Side-chain replacements in a minibinder against a Tsi6 domain-containing protein

The starting design is an 89-residue minibinder: GEEVVLKRRSLKKIREALLKIARNNVKDEQEVKLLVRRAKREFIYNSRRPGYEFRIAPGFTVRVEPDRVVFDFNGDKLVVLLNEELEPL

Its target is a Tsi6 domain-containing protein, or one domain of it: MNKKETLCEAIAINEERLKLTPDFEIYHSIARQLNYLLAIVDGKEKDESKLDKIILGHFAVREFEESDPELSQILKKCQNIAFDLELES

Predicted complex (target, then binder):
């Protein structure tokens, strides 16, 4: 899967979790981070300085590794996308 | 060596401190960027695993204690206190 497909899959999984638990702030933080990464990948966002604020991998291992492995795994993939984007910039 | 202590956790401040330490020890800017990426990855994934220790490169280690993470590059240290959460986007 390319970067856009991975980010879109993560957004879709996170949206499913938000529908079930809309008050959980971590899901909202995840949504903001994923939308920012997607905007970078789509060329719609030019300001890459916020890549330093991407902590999707931290959430993946601290919050979800045992309770939600599907979300955990996709968030780790998205964290790797953020690392790759930093090296390219 | 010099010691920098970060009391508030943000990946931006952690990256800036890691860049300073790496630039004090390595001349090649591409190698600096790669070492800082590796150090950030270790922090994101392992900062809550007390007892974890890893050699990022010769002379460059990360060690995780219950209340802090210590990066050491040839005696130049960055100490990150863990009493606050990472600041996401």
């Amino acid at each position: 899967m390319n970067k856009k497909e991975t980010l879109c899959e993560a957004i879709a999984i996170n949206e499913e979790r938000l529908k079930l638990t809309p008050d959980f702030e971590i899901y909202h933080s995840i949504a903001r981070q994923l939308n920012y990464l997607l905007a970078i990948v789509d060329g719609k966002e030019k300001d890459e300085s916020k890549l330093d604020k991407i902590i999707l991998g931290h959430f993946a291992v601290r919050e979800f590794e045992e309770s939600d492995p599907e979300l955990s795994q996709i968030l780790k993939k998205c964290q790797n996308i953020a690392f790759d984007l930093e090296l390219e910039s | 060596g010099e010691e920098v202590v970060l009391k508030r956790r943000s990946l931006k401040k952690i990256r800036e401190a890691l860049l300073k330490i790496a630039r004090n020890n390595v001349k090649d800017e591409q190698e600096v960027k790669l070492l800082v990426r590796r150090a950030k990855r270790e922090f994101i994934y392992n900062s809550r695993r007390p007892g974890y220790e890893f050699r990022i490169a010769p002379g460059f280690t990360v060690r995780v204690e219950p209340d802090r993470v210590v990066f050491d590059f040839n005696g130049d240290k960055l100490v990150v206190l863990l009493n606050e959460e990472l600041e996401p986007l």

All structures and outcomes here are computed predictions, not measurements.

The binder's first helix sets Leu11, Lys12 and Arg15 against target Asp52. Its second helix lays Arg37, Lys40, Arg41, Ile44 and Tyr45 across a surface that includes target Gly57, His58 and Phe83. Its tail, Glu85 to Leu89, runs from target Arg62 past Ile55 to Tyr36. Each round alters the parent sequence, meaning the best design so far.

The first round changes binder Ile44 to Trp. The isoleucine rests against target Gly57, His58, Gln79 and Phe83. In terms of predicted binding, the replacement makes the binder far inferior to the parent sequence. No reliable bound arrangement emerges, suggesting that the indole is too large for this site.

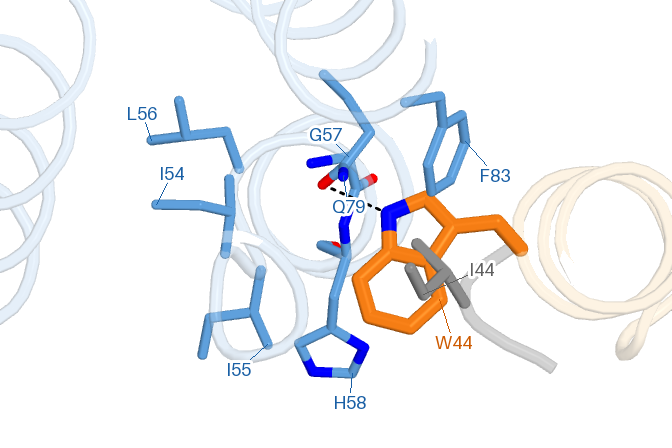
Ile44 to Trp, with the old side chain gray, the new one orange, and target residues including Gly57, His58 and Phe83 blue. Only one of the repeated predictions is pictured each time, with dashes for its possible hydrogen bonds; the text goes by what most predictions agree on, which may be fewer bonds.

The next round pairs Tyr45 to Phe with Pro88 to Ser. The tyrosine touches target Gly57 and Val61, and the proline touches target Ile55. Modelled engagement intensifies greatly, and this variant becomes the parent sequence. Phe45 meets target Gly57, Lys76 and Gln79, while Ser88 keeps the Ile55 contact and hydrogen-bonds to target Ser29. A better-seated ring or a freer tail could be responsible, and neither can be credited alone.

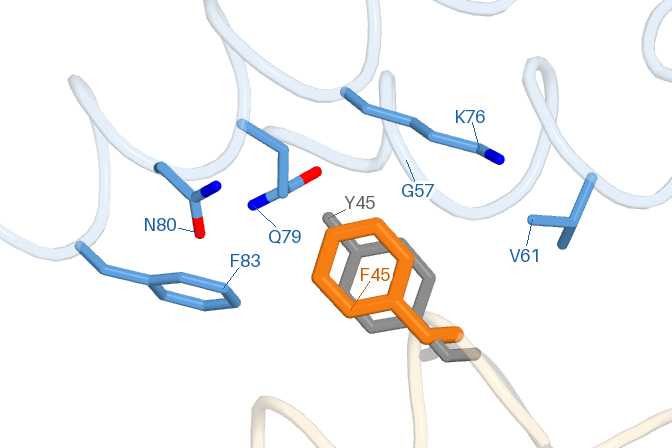
Tyr45 to Phe, among target Gly57, Val61, Lys76 and Gln79.

Arg41 to Ala shortens a binder side chain lying on target Phe83. Put simply, the binder is predicted to stick much less tightly. Alanine still touches Phe83, but the binder shifts, and its Leu11, Lys12 and Lys40 lose target Asp52. A longer side chain may hold the helix in position.

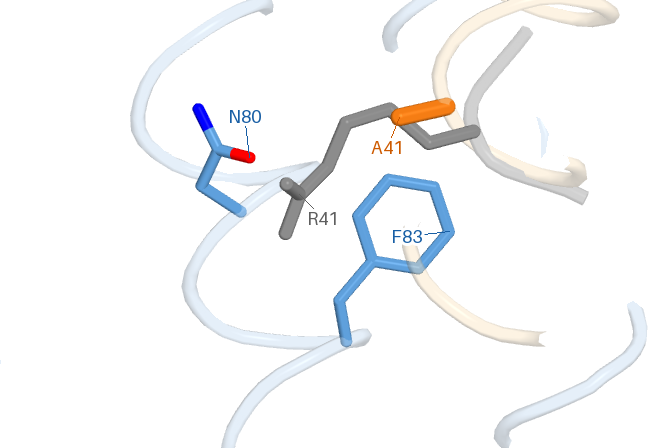
Arg41 to Ala, beside target Asn80 and Phe83.

Ile44 to Asn and Phe45 to Gln together replace neighbours that both contact target Gly57 and Gln79. For computed binding, the variant falls far below the parent sequence. It has no dependable placement on the target, plausibly because amides are costly to bury where nonpolar groups sat.

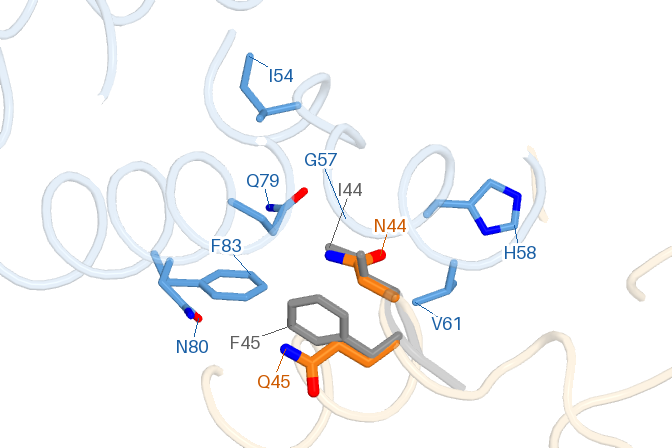
Ile44 to Asn and Phe45 to Gln, overlaid on the earlier design's pose near target Gly57, His58, Gln79 and Phe83.

Glu85 to Tyr replaces the binder's salt-bridge partner for target Arg62. Predicted engagement fades. The ring lies against Arg62, and binder Leu34 picks up target Leu87, but this packing apparently does not repay the lost charge pair.

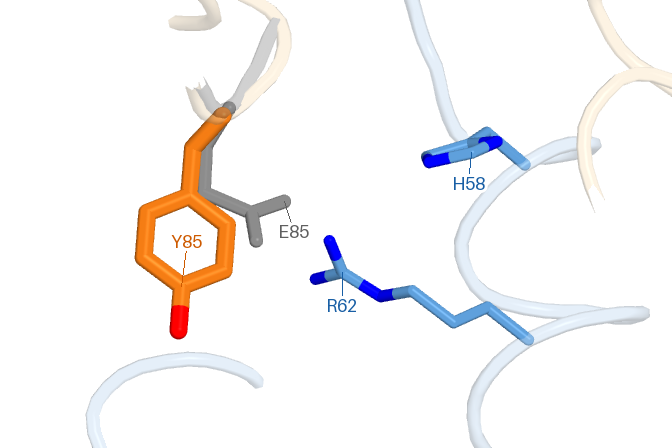
Glu85 to Tyr, beside target His58 and Arg62.

Ser88 to His alters the tail residue that hydrogen-bonds to target Ser29 and touches Ile55. The binder is expected to stick more tightly, and His88 is carried forward. Histidine keeps both contacts and adds target Phe59, while binder Leu89 regains a backbone hydrogen bond with target Lys53. The imidazole probably helps by offering a polar group and a packing surface together.

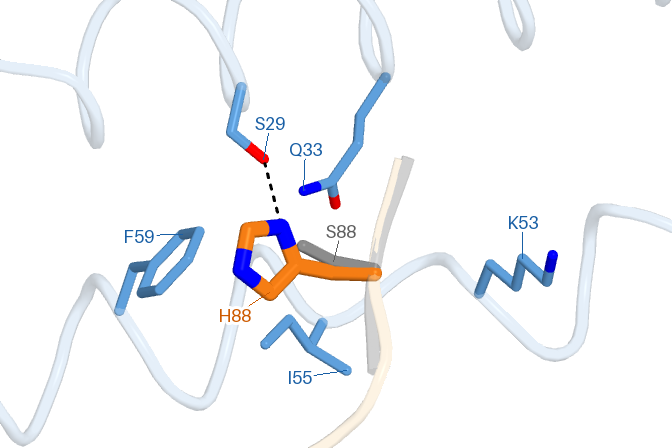
Ser88 to His, among target Ser29, Ile55 and Phe59.

Lys40 to Arg changes the binder residue bridging target Asp52 and Glu86. In predicted binding, the result is far inferior to the parent sequence. Both salt bridges survive, and only the packing of binder Arg15 against Asp52 goes, so the contacts do not explain so large a drop.

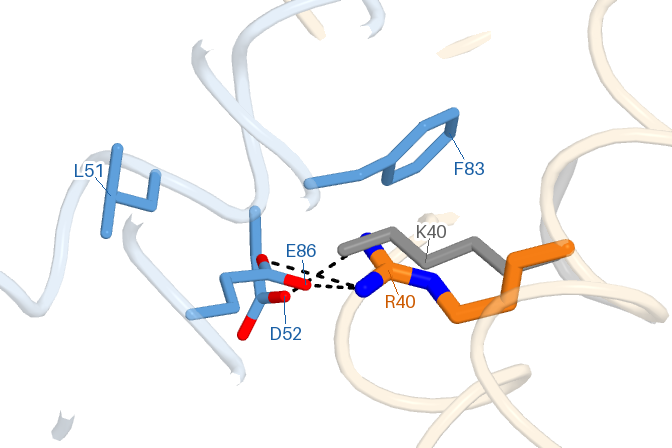
Lys40 to Arg, near target Asp52, Phe83 and Glu86.

Leu89 to Phe enlarges the binder's terminal residue, which nestles among target Gln33, Tyr36, Lys50 and Lys53. Computed engagement fades sharply. The ring trades target Lys53 for packing against Arg32 and Ile54, and binder Ile44 loses its backbone hydrogen bond to target His58. The extra bulk may keep the tail from seating properly.

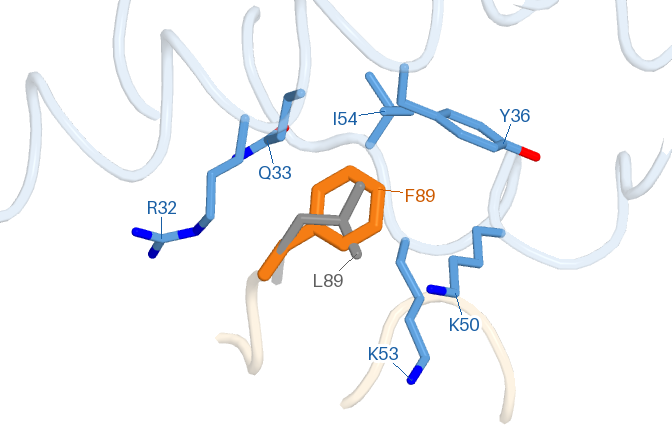
Leu89 to Phe, among target Arg32, Gln33, Tyr36, Lys50 and Lys53.

Lys40 to Tyr comes with Glu85 to Gln. The lysine pairs with target Asp52 and Glu86, and the glutamate with target Arg62. This binder is predicted to hold much less tightly. Tyr40 leans on target Phe83, and Gln85 finds no lasting partner. Losing the salt bridges at both positions is the likely cost, despite a new one between binder Glu87 and target Lys53.

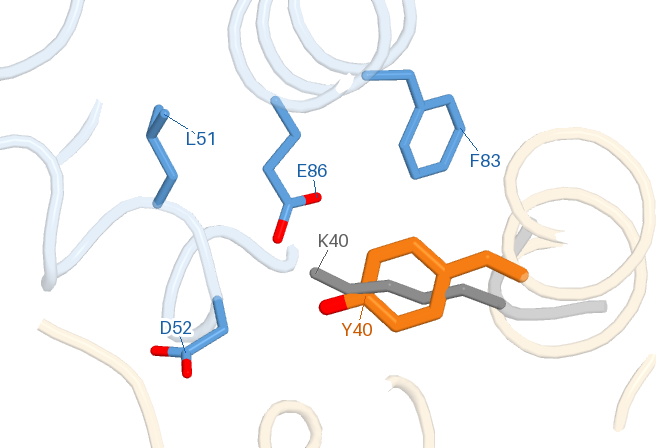
Lys40 to Tyr, near target Asp52, Phe83 and Glu86.

Glu85 to Pro and His88 to Pro alter the tail where it meets target Arg62, Ser29, Ile55 and Phe59. Modelled binding is far poorer than that of the parent sequence. Of those contacts, the prolines keep only Ile55, and the backbone of binder Leu89 lets go of target Ser29 and Arg32. Lost side-chain interactions and a stiffer tail may both contribute.

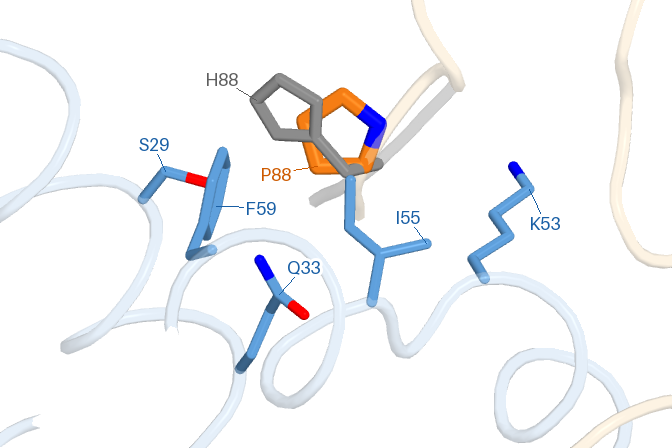
His88 to Pro, among target Ser29, Ile55 and Phe59.

Arg15 to His changes a residue in the binder's first helix that forms a salt bridge with target Asp52. Predicted engagement remains steady, and the parent sequence keeps arginine. Histidine only grazes target Glu86, which suggests that this particular salt bridge is dispensable.

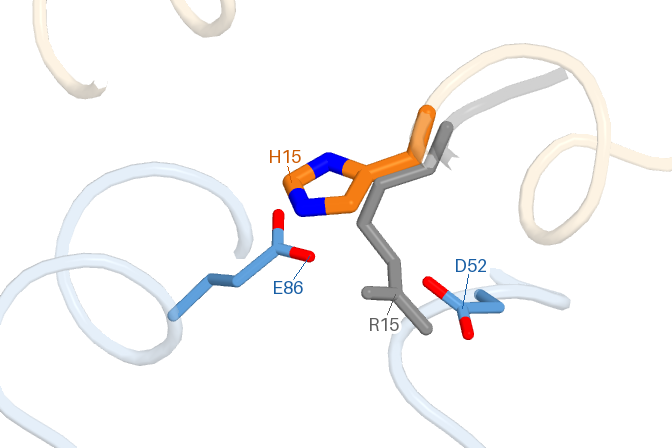
Arg15 to His, near target Asp52 and Glu86.

The following round combines binder Leu86 to Pro and Glu87 to Asp. The leucine sits against target Ile55 and His58, while the glutamate brushes target Lys53 and Ile55. Put simply, the expected grip is much looser. Pro86 makes no stable contact, and Asp87 only skims Ile55. Lost leucine packing is a plausible cause, though this round cannot separate the two replacements.

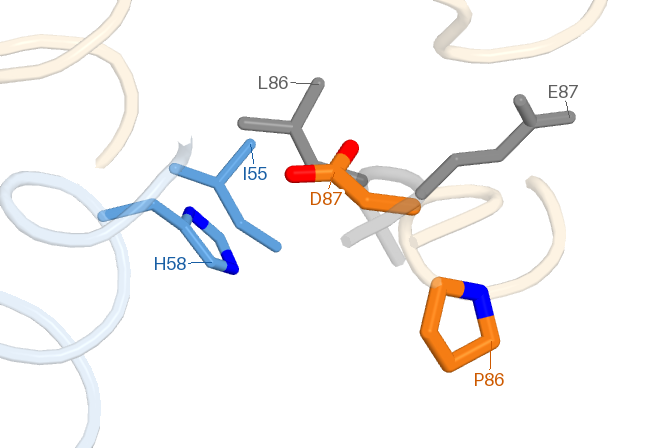
Leu86 to Pro and Glu87 to Asp near target Ile55 and His58, with the old binder overlaid on the new pose.

Arg41 to Gln returns to the binder position resting on target Phe83. In terms of predicted binding, the variant is superior to the parent sequence and takes its place. Glutamine keeps Phe83 and hydrogen-bonds to target Asn80, which binder Phe45 now touches too. It seems to supply the reach that alanine lacks, with a neutral tip that suits this spot better than arginine's.

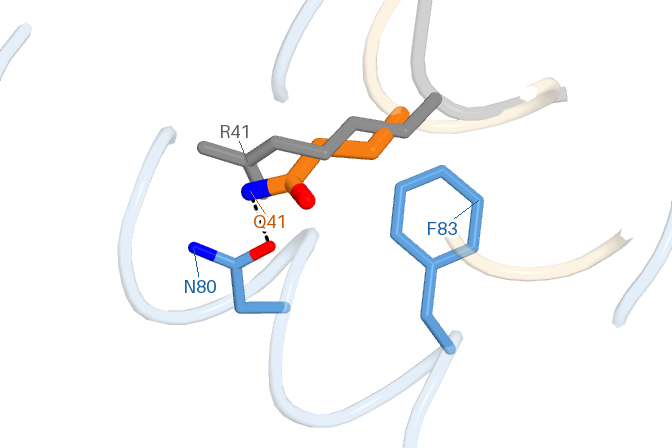
Arg41 to Gln, beside target Asn80 and Phe83.

Leu34 to Tyr puts a ring where the binder touches target Leu87. Modelled engagement is about unchanged, so leucine stays. Tyrosine makes only a glancing contact with Leu87, implying that this packing contributes little.

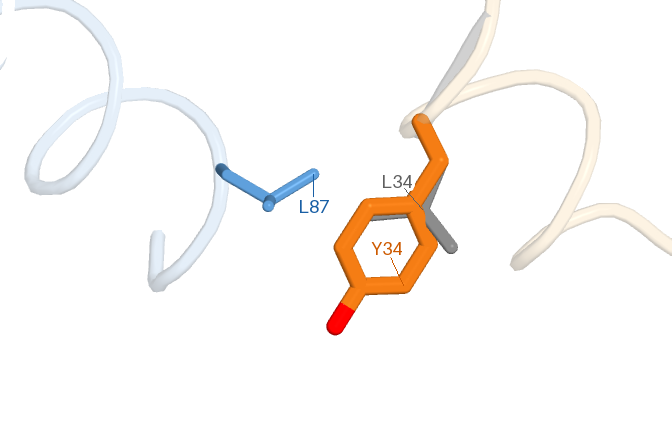
Leu34 to Tyr, beside target Leu87.

Phe45 to Thr exchanges the binder ring lying across target Gly57, Lys76, Gln79 and Asn80. The binder is predicted to stick far less tightly. Threonine reaches only target Val61, while binder Ile44 loses target Gln79 and binder Glu85 loses its salt bridge. A small polar side chain probably cannot cover the surface that the ring does.

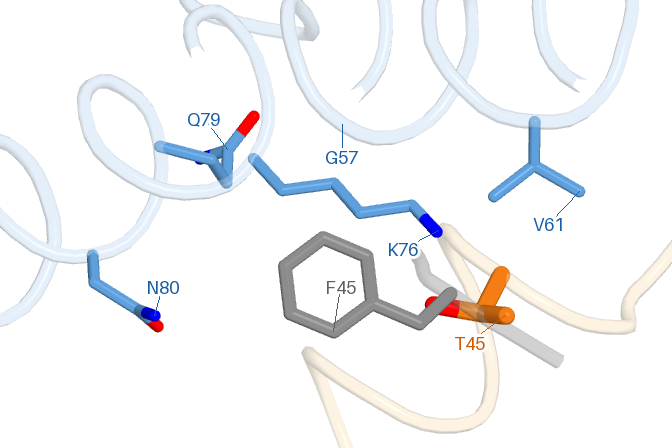
Phe45 to Thr, among target Gly57, Val61, Lys76, Gln79 and Asn80.

Leu86 to Thr changes the binder's contact with target Ile55 and His58, this time alone. Computed binding is far inferior to that of the parent sequence. Threonine has no persistent partner, and binder His88 loses its hydrogen bond to target Ser29. As with proline here, the likely problem is the loss of a hydrophobic anchor for the tail.

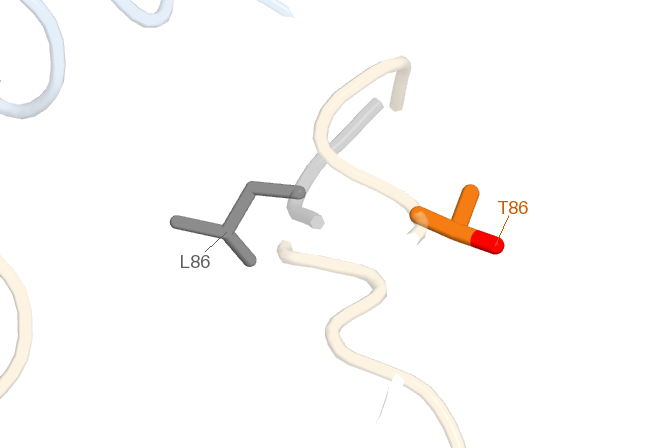
Leu86 to Thr, with the old binder overlaid on the new pose.

Arg15 to Val replaces a binder arginine that now pairs with both target Asp52 and Glu86. Predicted engagement falls steeply. Valine holds no contact with the target, and binder Phe45 loses target Asn80. Since histidine is tolerated, lost charge is unlikely to be the whole reason; the short, branched valine may also suit this helix and its polar surroundings poorly.

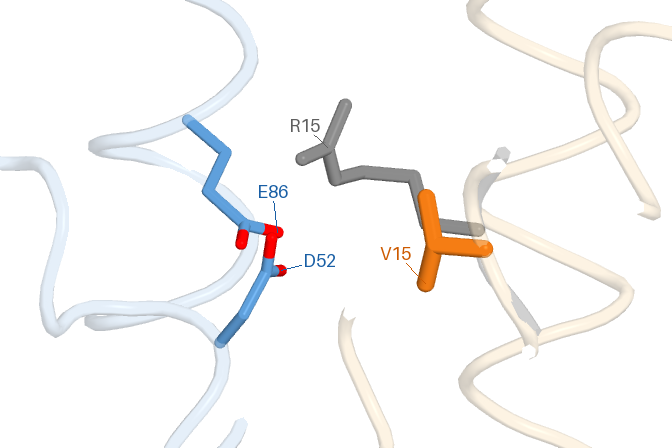
Arg15 to Val, near target Asp52 and Glu86.

Leu89 to Ile moves a branch point in the binder side chain held by target Gln33, Tyr36, Lys50 and Lys53. The binder is expected to hold more tightly, and Ile89 joins the parent sequence. Its packing moves from target Lys53 to Arg32, yet unlike phenylalanine it preserves the backbone hydrogen bond with Lys53, so its compact shape may fit better. The gain comes even though binder Gln41 loses its hydrogen bond to target Asn80.

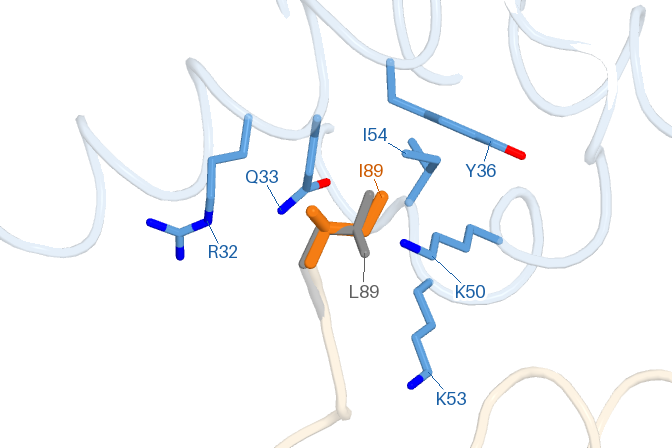
Leu89 to Ile, among target Arg32, Gln33, Tyr36, Lys50 and Lys53.

Arg48 to Met swaps a binder loop residue lying against target Arg62. Predicted binding is on par with the parent sequence, which is retained. Methionine touches target Val61, and binder Gln41 recovers its bond to target Asn80. The neighbouring positive charges apparently cost little.

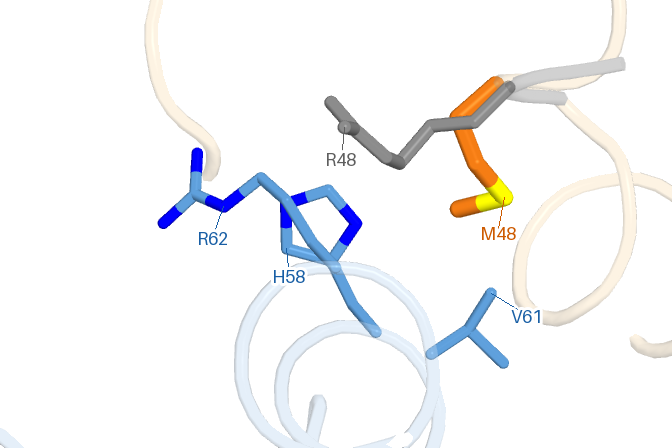
Arg48 to Met, near target His58, Val61 and Arg62.

The best design overall carries Arg41 to Gln, Tyr45 to Phe, Pro88 to His (by way of serine) and Leu89 to Ile. Its interface is confidently modelled, and its predicted binding is far better than that of the starting design.

Its sequence is: GEEVVLKRRSLKKIREALLKIARNNVKDEQEVKLLVRRAKQEFIFNSRRPGYEFRIAPGFTVRVEPDRVVFDFNGDKLVVLLNEELEHI

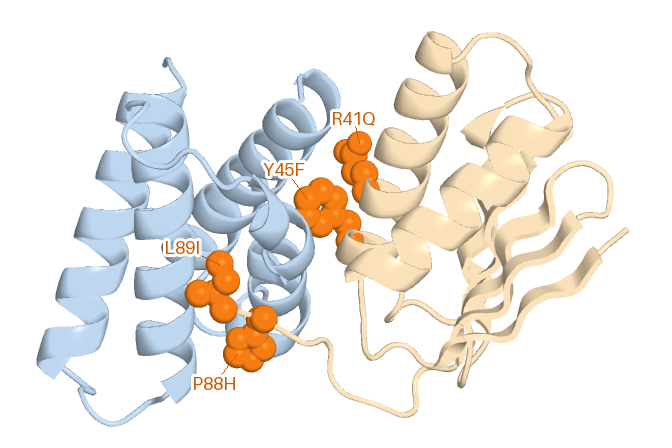
The whole final complex, with the target pale blue, the binder pale orange, and side chains that differ from the start as orange spheres.

Against this target, the predictions favor a nonpolar centre on the binder's second helix, with Ile44 against target Gly57, His58 and Phe83, and Phe45 reaching target Lys76 and Gln79. Beside them, position 41 does best with glutamine. The tail is favored with Leu86 on target Ile55 and His58, His88 spanning target Ser29 and Phe59, and a compact aliphatic Ile89 near target Tyr36. Among the charges, the predictions support keeping binder Lys40 between target Asp52 and Glu86, and binder Glu85 opposite target Arg62. Binder position 15 accepts arginine or histidine, and positions 34 and 48 each tolerate the one alternative tried.

The predictions disfavor tryptophan at binder position 44, phenylalanine at 89, threonine at 45 or 86, alanine at 41, valine at 15, tyrosine at 85 and even arginine at 40. They also count against amides at 44 and 45 and prolines in the tail, although those appear only in paired replacements.